# Walking a nanobody loop across an S24 family peptidase

The target is an S24 family peptidase from Neisseria lisongii, and the sequence shown may be only one domain of it. The family includes LexA-type repressors, which cleave themselves.

Target sequence: MKQAVFSTPALPVADFCGVSLHTYTLESDCMLPTFHVGDTVGLRPCGGFIGEGVYLLQSLDTGAILLRRVCLSLKGLRLVCDNPIYRDIDLRTEELYRHFRFIGKTALQCRFFEQVEAVQ

The binder is a nanobody. Its residues are numbered sequentially along the chain, not by an antibody scheme.

Starting binder sequence: DVQLVESGGGLVHPGGSLRLSCAASGRTVSRYNMGWFRQAPGKDREFVAAISSNGGSTYYADSVQGRFTISRDNDKNSVYLQMNSLKPEDTAVYYCAAENDDDIIPLREAYLYWGRGTQVTVSS

The two are predicted to dock like this:
């Protein structure tokens, strides 16, 4: 049985008032209205669930990078899209770890009020 | 709501081929990732194959890789599963399903809409 192995993604790092965080820019509307396409989140690295909140995850089946709210549920843990047109995924905790890698928990969110271009 | 109707199942000898079709109605499926799952008697429904909404990505369970091909025709609001080199282990009820996530998530928990299934039997 052959399975694709996905490396942990190399995320950009940015400095926020003396704190260096890995960053991710959201490309999906799945977390509306909380996060908008183009928002950048700063991430506290984690290897697993460390309390309810929004996490960056990687699918171990496809390699896809997902931003999801992770909540406790009666079954174990629930992956929640804040946008209600998307379906939640509710799994036993052990099963969730078989399918998803935790990359980090969101620590901050950035959104430009105006378009800002890099100085050349 | 999306209604999904599978067809093309039947009885086939080992090494044979079948083509399953999934016709959608009620709403166009062009926005949805589409998948096939299967369930053998006494077992859980398992992932078989998926195709992204724009048709650009496909994903297959290891057990069918190289033998099965998923495709879609958005003009006909339909999804297909070409099954070649069929084995007795492929015997199951095959279900068409739809999810609206941005990326394929090959878990049954991610799928919103399901067909009633079509029986495939591979037997000498």
């Amino acid at each position: 049985m052959k399975q694709a192995v996905f490396s942990t993604p190399a995320l950009p790092v940015a400095d926020f008032c003396g704190v260096s965080l890995h960053t991710y820019t959201l490309e999906s509307d799945c977390m509306l209205p909380t996060f908008h396409v183009g928002d950048t989140v700063g991430l506290r690295p984690c290897g697993g669930f460390i309390g309810e909140g929004v996490y960056l995850l990687q699918s171990l089946d496809t390699g896809a990078i997902l931003l999801r709210r992770v909540c406790l549920s009666l079954k174990g843990l629930r992956l929640v899209c804040d946008n209600p047109i998307y379906r939640d995924i509710d799994l036993r905790t052990e099963e969730l770890y078989r399918h998803f890698r935790f990359i980090g928990k969101t620590a901050l969110q950035c959104r430009f009020f105006e378009q800002v271009e890099a100085v050349q | 709501d999306v209604q999904l109707v599978e067809s093309g199942g039947g009885l086939v000898h080992p090494g044979g081929s079948l083509r399953l079709s999934c016709a959608a109605s009620g709403r166009t499926v062009s926005r949805y990732n589409m998948g096939w799952f299967r369930q053998a008697p006494g077992k859980d429904r398992e992932f078989v194959a998926a195709i992204s909404s724009n048709g650009g990505s496909t994903y297959y369970a290891d057990s069918v890789q190289g033998r099965f091909t998923i495709s879609r025709d958005n003009d006909k609001n339909s999804v297909y599963l070409q099954m070649n080199s069929l084995k007795p282990e492929d015997t199951a009820v095959y279900y068409c399903a739809a999810e609206n996530d941005d990326d394929i998530i090959p878990l049954r928990e991610a799928y919103l809409y399901w067909g009633r299934g079509t029986q495939v039997t591979v037997s000498s």

The site on the target is mostly strand and loop. It offers a greasy patch (Ala64, Leu66, Ile89, Leu91, Phe100), two positive side chains (Arg68, Arg87) and an edge formed by Asp61 and Thr62. The binder reached it mainly through CDR3, which holds every position from 100 to 112 discussed below; Tyr59, in CDR2, touched the Asp61 and Thr62 edge. All structures and outcomes here were computed, not measured, so every effect on binding is a prediction. Each step was compared with the parent sequence, meaning the best design up to that point.

Step 1. Pro106 to Leu in the binder, when compared with the parent sequence, produced tighter predicted binding, and the substitution was carried forward. Pro106 had rested against target Asp61 and Thr62, and Leu106 touched the same two residues. Nearby, binder Asn100 gained contact with target Tyr86, and binder Glu109 with target Ile89. Leucine is more flexible than proline and may have fitted this edge better, though the contacts at position 106 itself hardly changed.

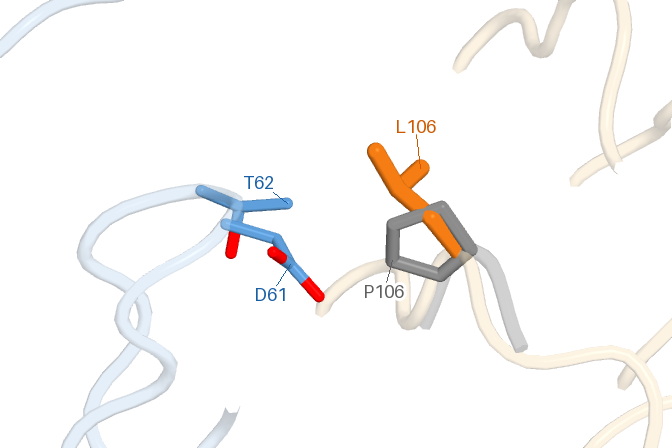
Pro106 to Leu in the binder, with the old side chain in gray, the new one in orange, and target residues Asp61 and Thr62 in blue. The close-ups each come from a single predicted structure, whose polar contacts are dashed; the text goes by what most predictions agree on, which may be fewer bonds.

Step 2. The next substitution was Asp101 to Gln. Predicted affinity for the target improved by a large margin, and Gln101 joined the parent sequence. In the parent model, Asp101 had made only slight contact with target Tyr86. Gln101 formed hydrogen bonds to target Arg68 and to the backbone of target Arg87. Glutamine is neutral, polar and longer than aspartate, which probably helped it reach both partners.

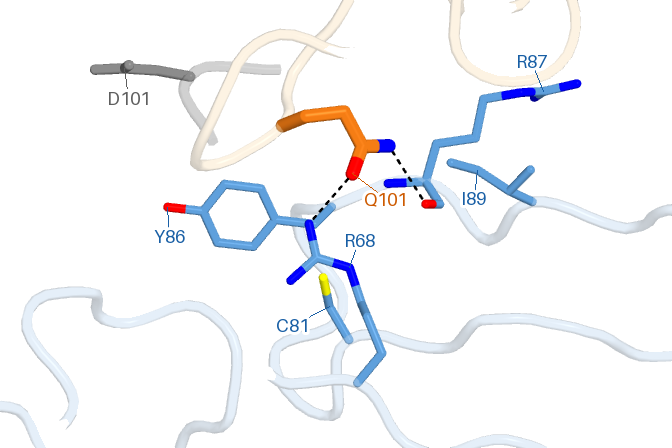
Asp101 to Gln, with the old binder laid onto the new pose and target residues Arg68, Cys81, Tyr86, Arg87 and Ile89 drawn.

Step 3. In this binder, Ala110 to Leu was predicted to reduce binding, so Ala110 stayed. Both side chains touched target Ile89. With leucine, however, binder Ile105 lost its contact with Ile89, and binder Leu107 and Glu109 lost theirs with target Leu91. Some new contacts appeared, including one between Gln101 and Ile89. The bulkier side chain may have crowded its neighbors.

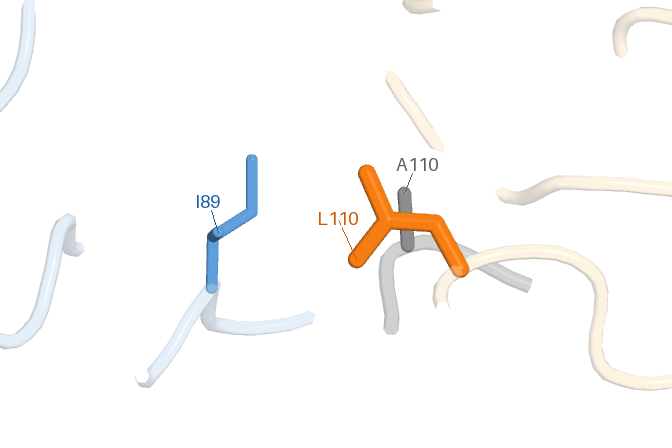
Ala110 to Leu in the binder, beside target residue Ile89.

Step 4. With Asp103 to Val, Ile105 to Leu and Leu112 to Asp made together, the binder appeared, in the model, to bind the target more tightly, and all three substitutions were carried forward. Val103 touched target Ala64, as Asp103 had, and added Leu66. Residue 105 moved from target Leu66 and Ile89 to Phe100. Asp112 kept the contact with target Arg87 and added a salt bridge to it. Greasy valine against a greasy patch and negative aspartate beside arginine both make chemical sense, but this step cannot say which substitution mattered.

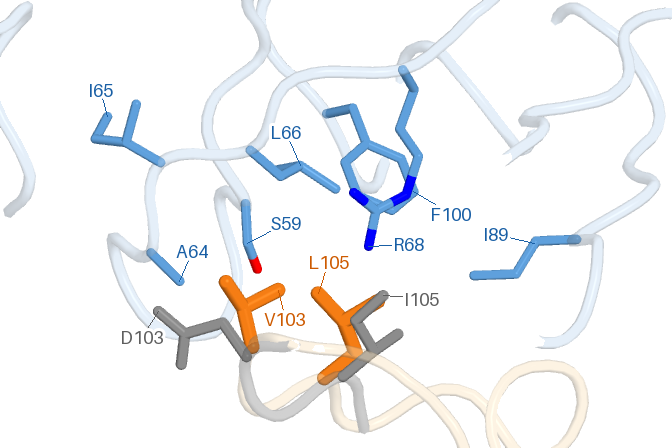
Ile105 to Leu and Asp103 to Val, with target residues Ser59, Ala64, Ile65, Leu66, Arg68, Ile89 and Phe100.

Step 5. After Leu107 to Pro, the predicted affinity for the target was about the same, and the parent sequence kept Leu107. Leu107 had touched target His99 and Phe100; Pro107 touched only His99. Binder Ile104 also lost its contacts with target Thr62, including a backbone hydrogen bond. The model seemed to tolerate these losses, and the contacts do not show what made up for them.

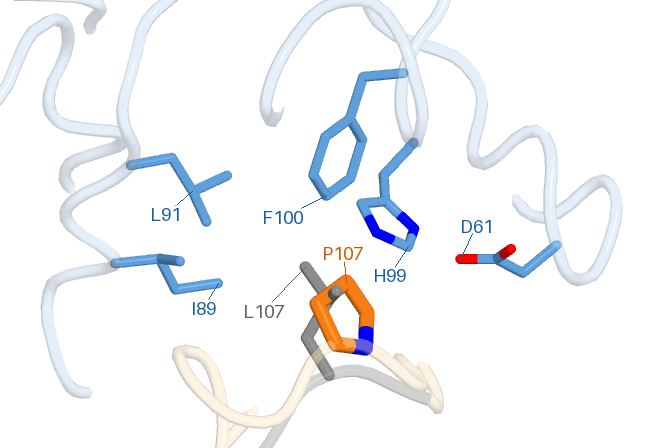
Leu107 to Pro in the binder, with target residues Asp61, Ile89, Leu91, His99 and Phe100.

Step 6. Binding to the target under Ile104 to Val was predicted to be preserved, at about the parent's level, and Ile104 remained. Ile104 had lain against target Thr62, with its backbone hydrogen-bonded to that residue. Val104, one carbon shorter, made only marginal contact there. As in step 5, losing this hydrogen bond did not visibly change the prediction.

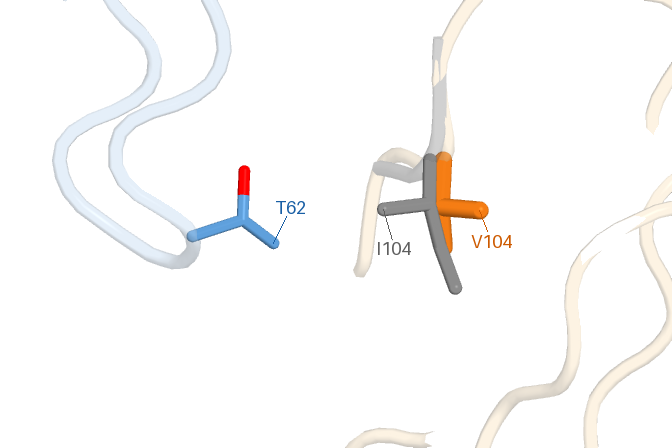
Ile104 to Val in the binder, beside target residue Thr62.

Step 7. Leu106 to Asn in the binder, when compared with the parent sequence, produced looser predicted binding, so Leu106 stayed. Asn106 held on to target Thr62 but lost Asp61. Binder Val103 also lost target Leu66, while binder Arg31 gained a hydrogen bond to the backbone of target Ile85. Asparagine is polar and offers less greasy surface than leucine, which may be why the new bond did not compensate.

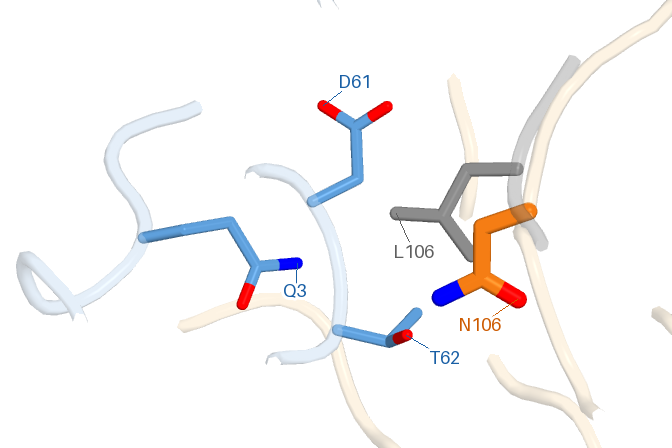
Leu106 to Asn in the binder, with target residues Gln3, Asp61 and Thr62.

Step 8. This step tested Leu106 to Glu. Predicted affinity for the target worsened, and Leu106 was retained. Glu106 still touched target Asp61 and Thr62, and it gained a salt bridge to target Lys2. It also brought a negative charge close to Asp61, which is negative too. That repulsion probably offset the new salt bridge.

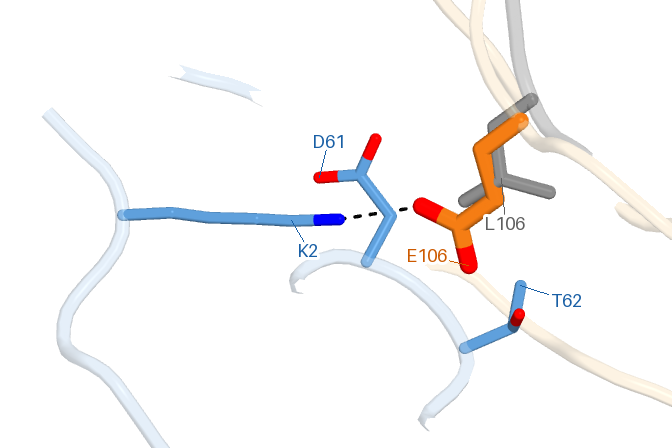
Leu106 to Glu in the binder, with target residues Lys2, Asp61 and Thr62.

Step 9. In this binder, Tyr59 to Phe, Leu105 to Tyr and Leu106 to Ile together were predicted to reduce binding greatly, and none was carried forward. Phe59 kept Tyr59's contact with target Thr62. Tyr105 kept Phe100, added Leu66 and Ile89, and hydrogen-bonded to Arg68, while Ile106 lost Thr62. Binder Asn100 lost its contacts with target Tyr86 and Arg87. The gains at position 105 make the size of the drop hard to explain, and the three effects cannot be separated.

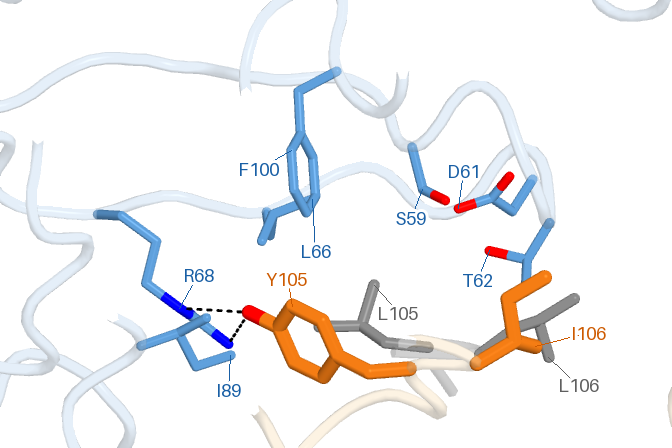
Leu105 to Tyr and Leu106 to Ile, with target residues Ser59, Asp61, Thr62, Leu66, Arg68, Ile89 and Phe100.

Step 10. With Tyr111 to Phe, the binder appeared, in the model, to bind the target about as tightly as before, and Tyr111 stayed. Neither side chain had a steady contact with the target, which fits the small effect. Binder Asn100 again lost target Tyr86 and Arg87, as in step 9, so that loss alone probably does not explain the earlier drop.

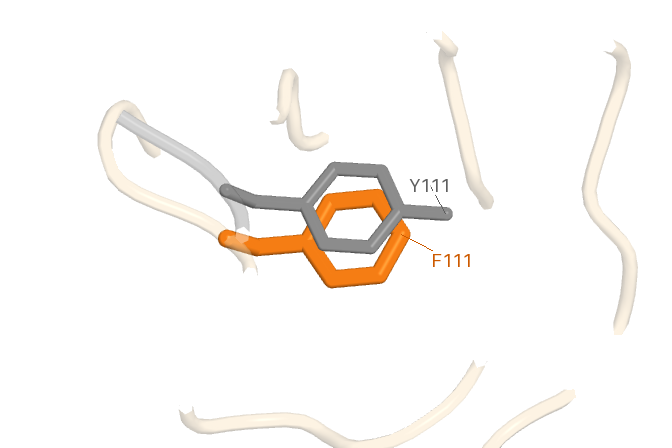
Tyr111 to Phe in the binder, with no target residue close enough to be drawn.

Step 11. After Leu105 to Glu, the predicted affinity for the target was far lower, and Leu105 was kept. Glu105 still touched target Phe100 and also Ile89, but binder Val103 lost both Ala64 and Leu66. As this was a single substitution, the drop belongs to position 105. A charged side chain is probably a poor match for such greasy surroundings.

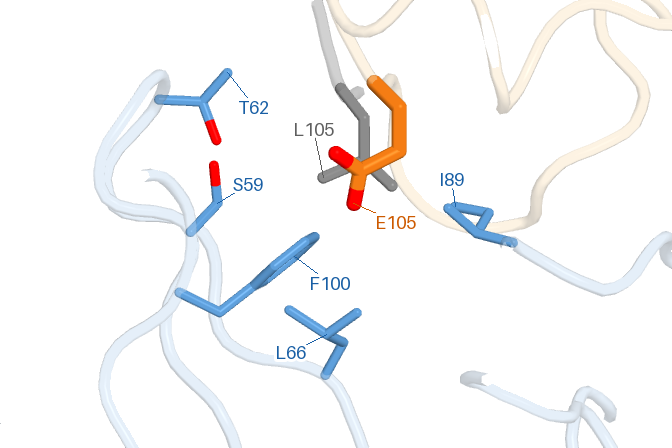
Leu105 to Glu in the binder, with target residues Ser59, Thr62, Leu66, Ile89 and Phe100.

Step 12. Binding to the target under Leu106 to Phe was predicted to be impaired, so Leu106 stayed again. Phe106 met the same target residues, Asp61 and Thr62, but neighboring Ile104 lost its contacts with Thr62. Phenylalanine is greasy, so polarity cannot be the objection; its bulk may be.

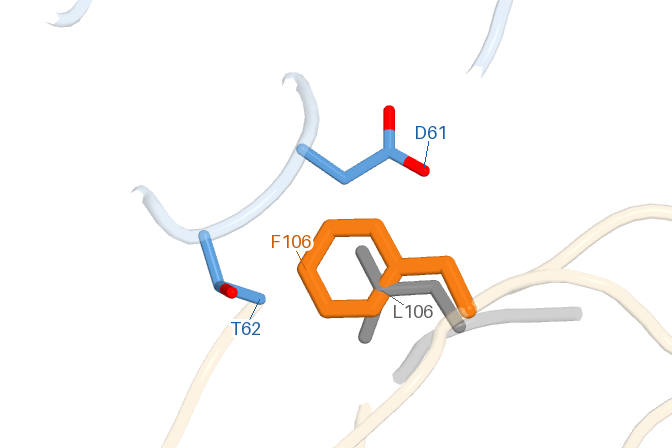
Leu106 to Phe in the binder, with target residues Asp61 and Thr62.

Step 13. Tyr59 to Ser, Gln101 to Tyr and Leu105 to Tyr in the binder, when compared with the parent sequence, produced looser predicted binding, and all three were dropped. Ser59 almost lost target Thr62. Tyr101 kept its hydrogen bond to the backbone of Arg87 but gave up the one to Arg68, which Tyr105 now made instead. Small serine reaches less far than tyrosine, which may have contributed, but the step cannot assign blame.

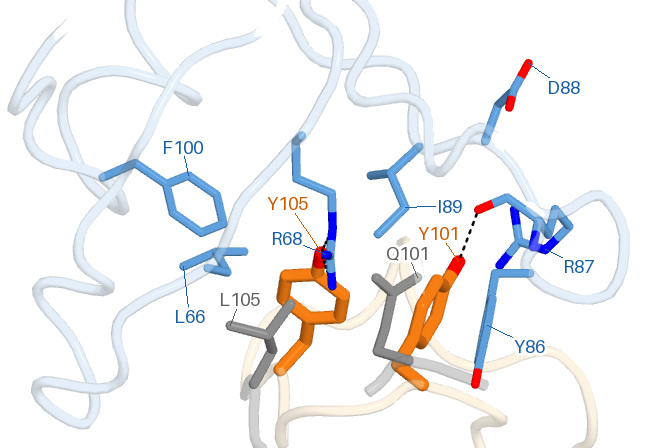
Gln101 to Tyr and Leu105 to Tyr, with target residues Leu66, Arg68, Tyr86, Arg87, Asp88, Ile89 and Phe100.

Step 14. This step combined Tyr59 to Leu, Asp102 to Thr and Glu109 to Asp. Predicted affinity for the target worsened greatly, and the parent sequence stood. Asp102 had made a salt bridge to target Arg68 and a hydrogen bond to target Ser28. Thr102 kept only a hydrogen bond to Arg68. Asp109 gained a salt bridge to target Lys75 but sat near negatively charged Glu95. Losing the charge at position 102 is a plausible cause, though not an isolated one.

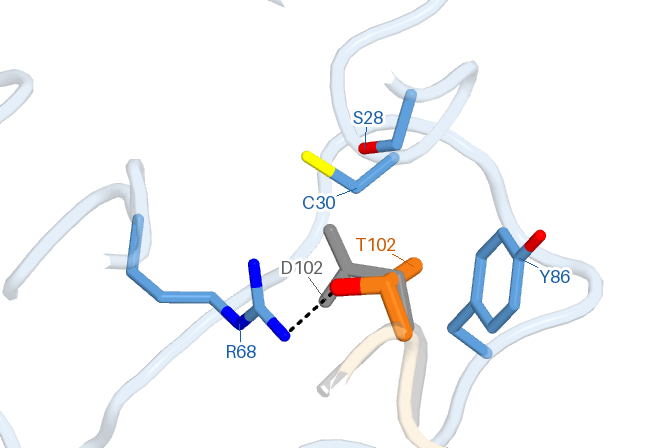
Asp102 to Thr in the binder, with target residues Ser28, Cys30, Arg68 and Tyr86.

Step 15. In this binder, Tyr59 to Lys, Asp102 to Glu and Glu109 to Trp together were predicted to reduce binding greatly, and none was adopted. Lys59 nearly lost target Thr62. Glu102 kept the salt bridge to Arg68 but not the hydrogen bond to Ser28, and Trp109 touched Leu91 and Glu95. Glutamate is longer than aspartate and may suit the spot less well, but the contacts do not settle which change did the harm.

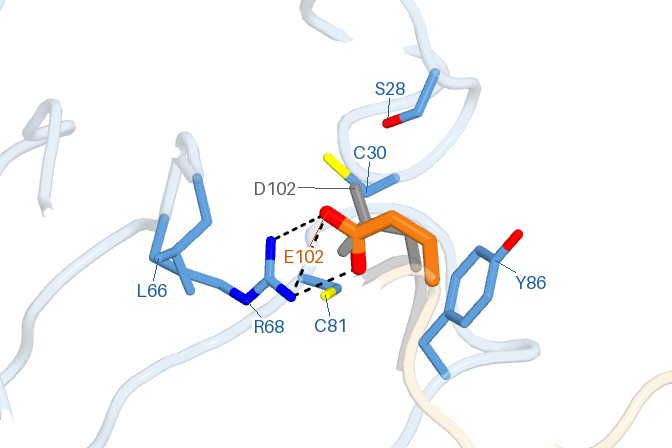
Asp102 to Glu in the binder, with target residues Ser28, Cys30, Leu66, Arg68, Cys81 and Tyr86.

The best design overall was therefore the one from step 4, predicted to bind far better than the start. It carries Gln101, Val103, Leu105, Leu106 and Asp112.

Final binder sequence: DVQLVESGGGLVHPGGSLRLSCAASGRTVSRYNMGWFRQAPGKDREFVAAISSNGGSTYYADSVQGRFTISRDNDKNSVYLQMNSLKPEDTAVYYCAAENQDVILLLREAYDYWGRGTQVTVSS

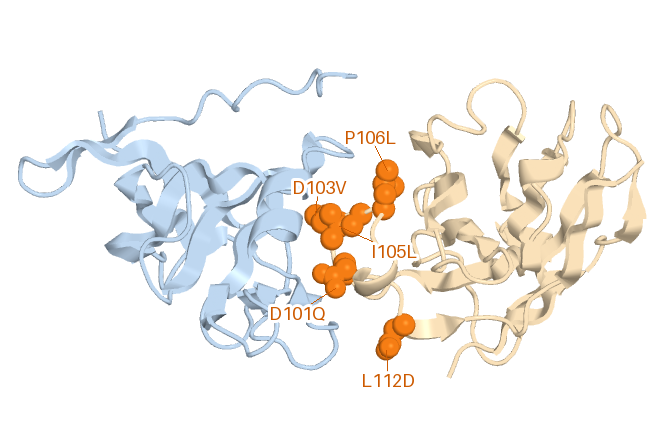
The whole final complex, with the target in pale blue, the binder in pale orange, and the side chains that differ from the start as orange spheres.

What this target wants, as far as the predictions go, is a CDR3 that matches greasy to greasy and polar to charged. At position 106, beside Asp61 and Thr62, they favor leucine: proline, asparagine, glutamate and phenylalanine each did worse alone, and isoleucine failed only in company. Position 105, near Phe100, favors leucine and clearly disfavors glutamate; tyrosine there appeared only in losing combinations. Position 101 favors glutamine, which can bond to Arg68 and the Arg87 backbone.

Other lessons are softer. Val103 against Ala64 and Leu66, and Asp112 beside Arg87, arrived in a winning group, so their separate worth is unknown. Asp102, paired with Arg68 and Ser28, and Tyr59, near Thr62, are best left alone, since every combination that altered them did worse, though neither was tested singly. The same caution covers Glu109. Ala110 should stay small, while positions 104, 107 and 111 tolerated the single changes tried.

The predictions advise against placing negative charge near Asp61 or in the greasy patch, and against adding bulk at positions 106 and 110. They also warn against counting contacts: some modeled contacts vanished without any clear change in predicted binding, and some designs gained contacts yet fared worse.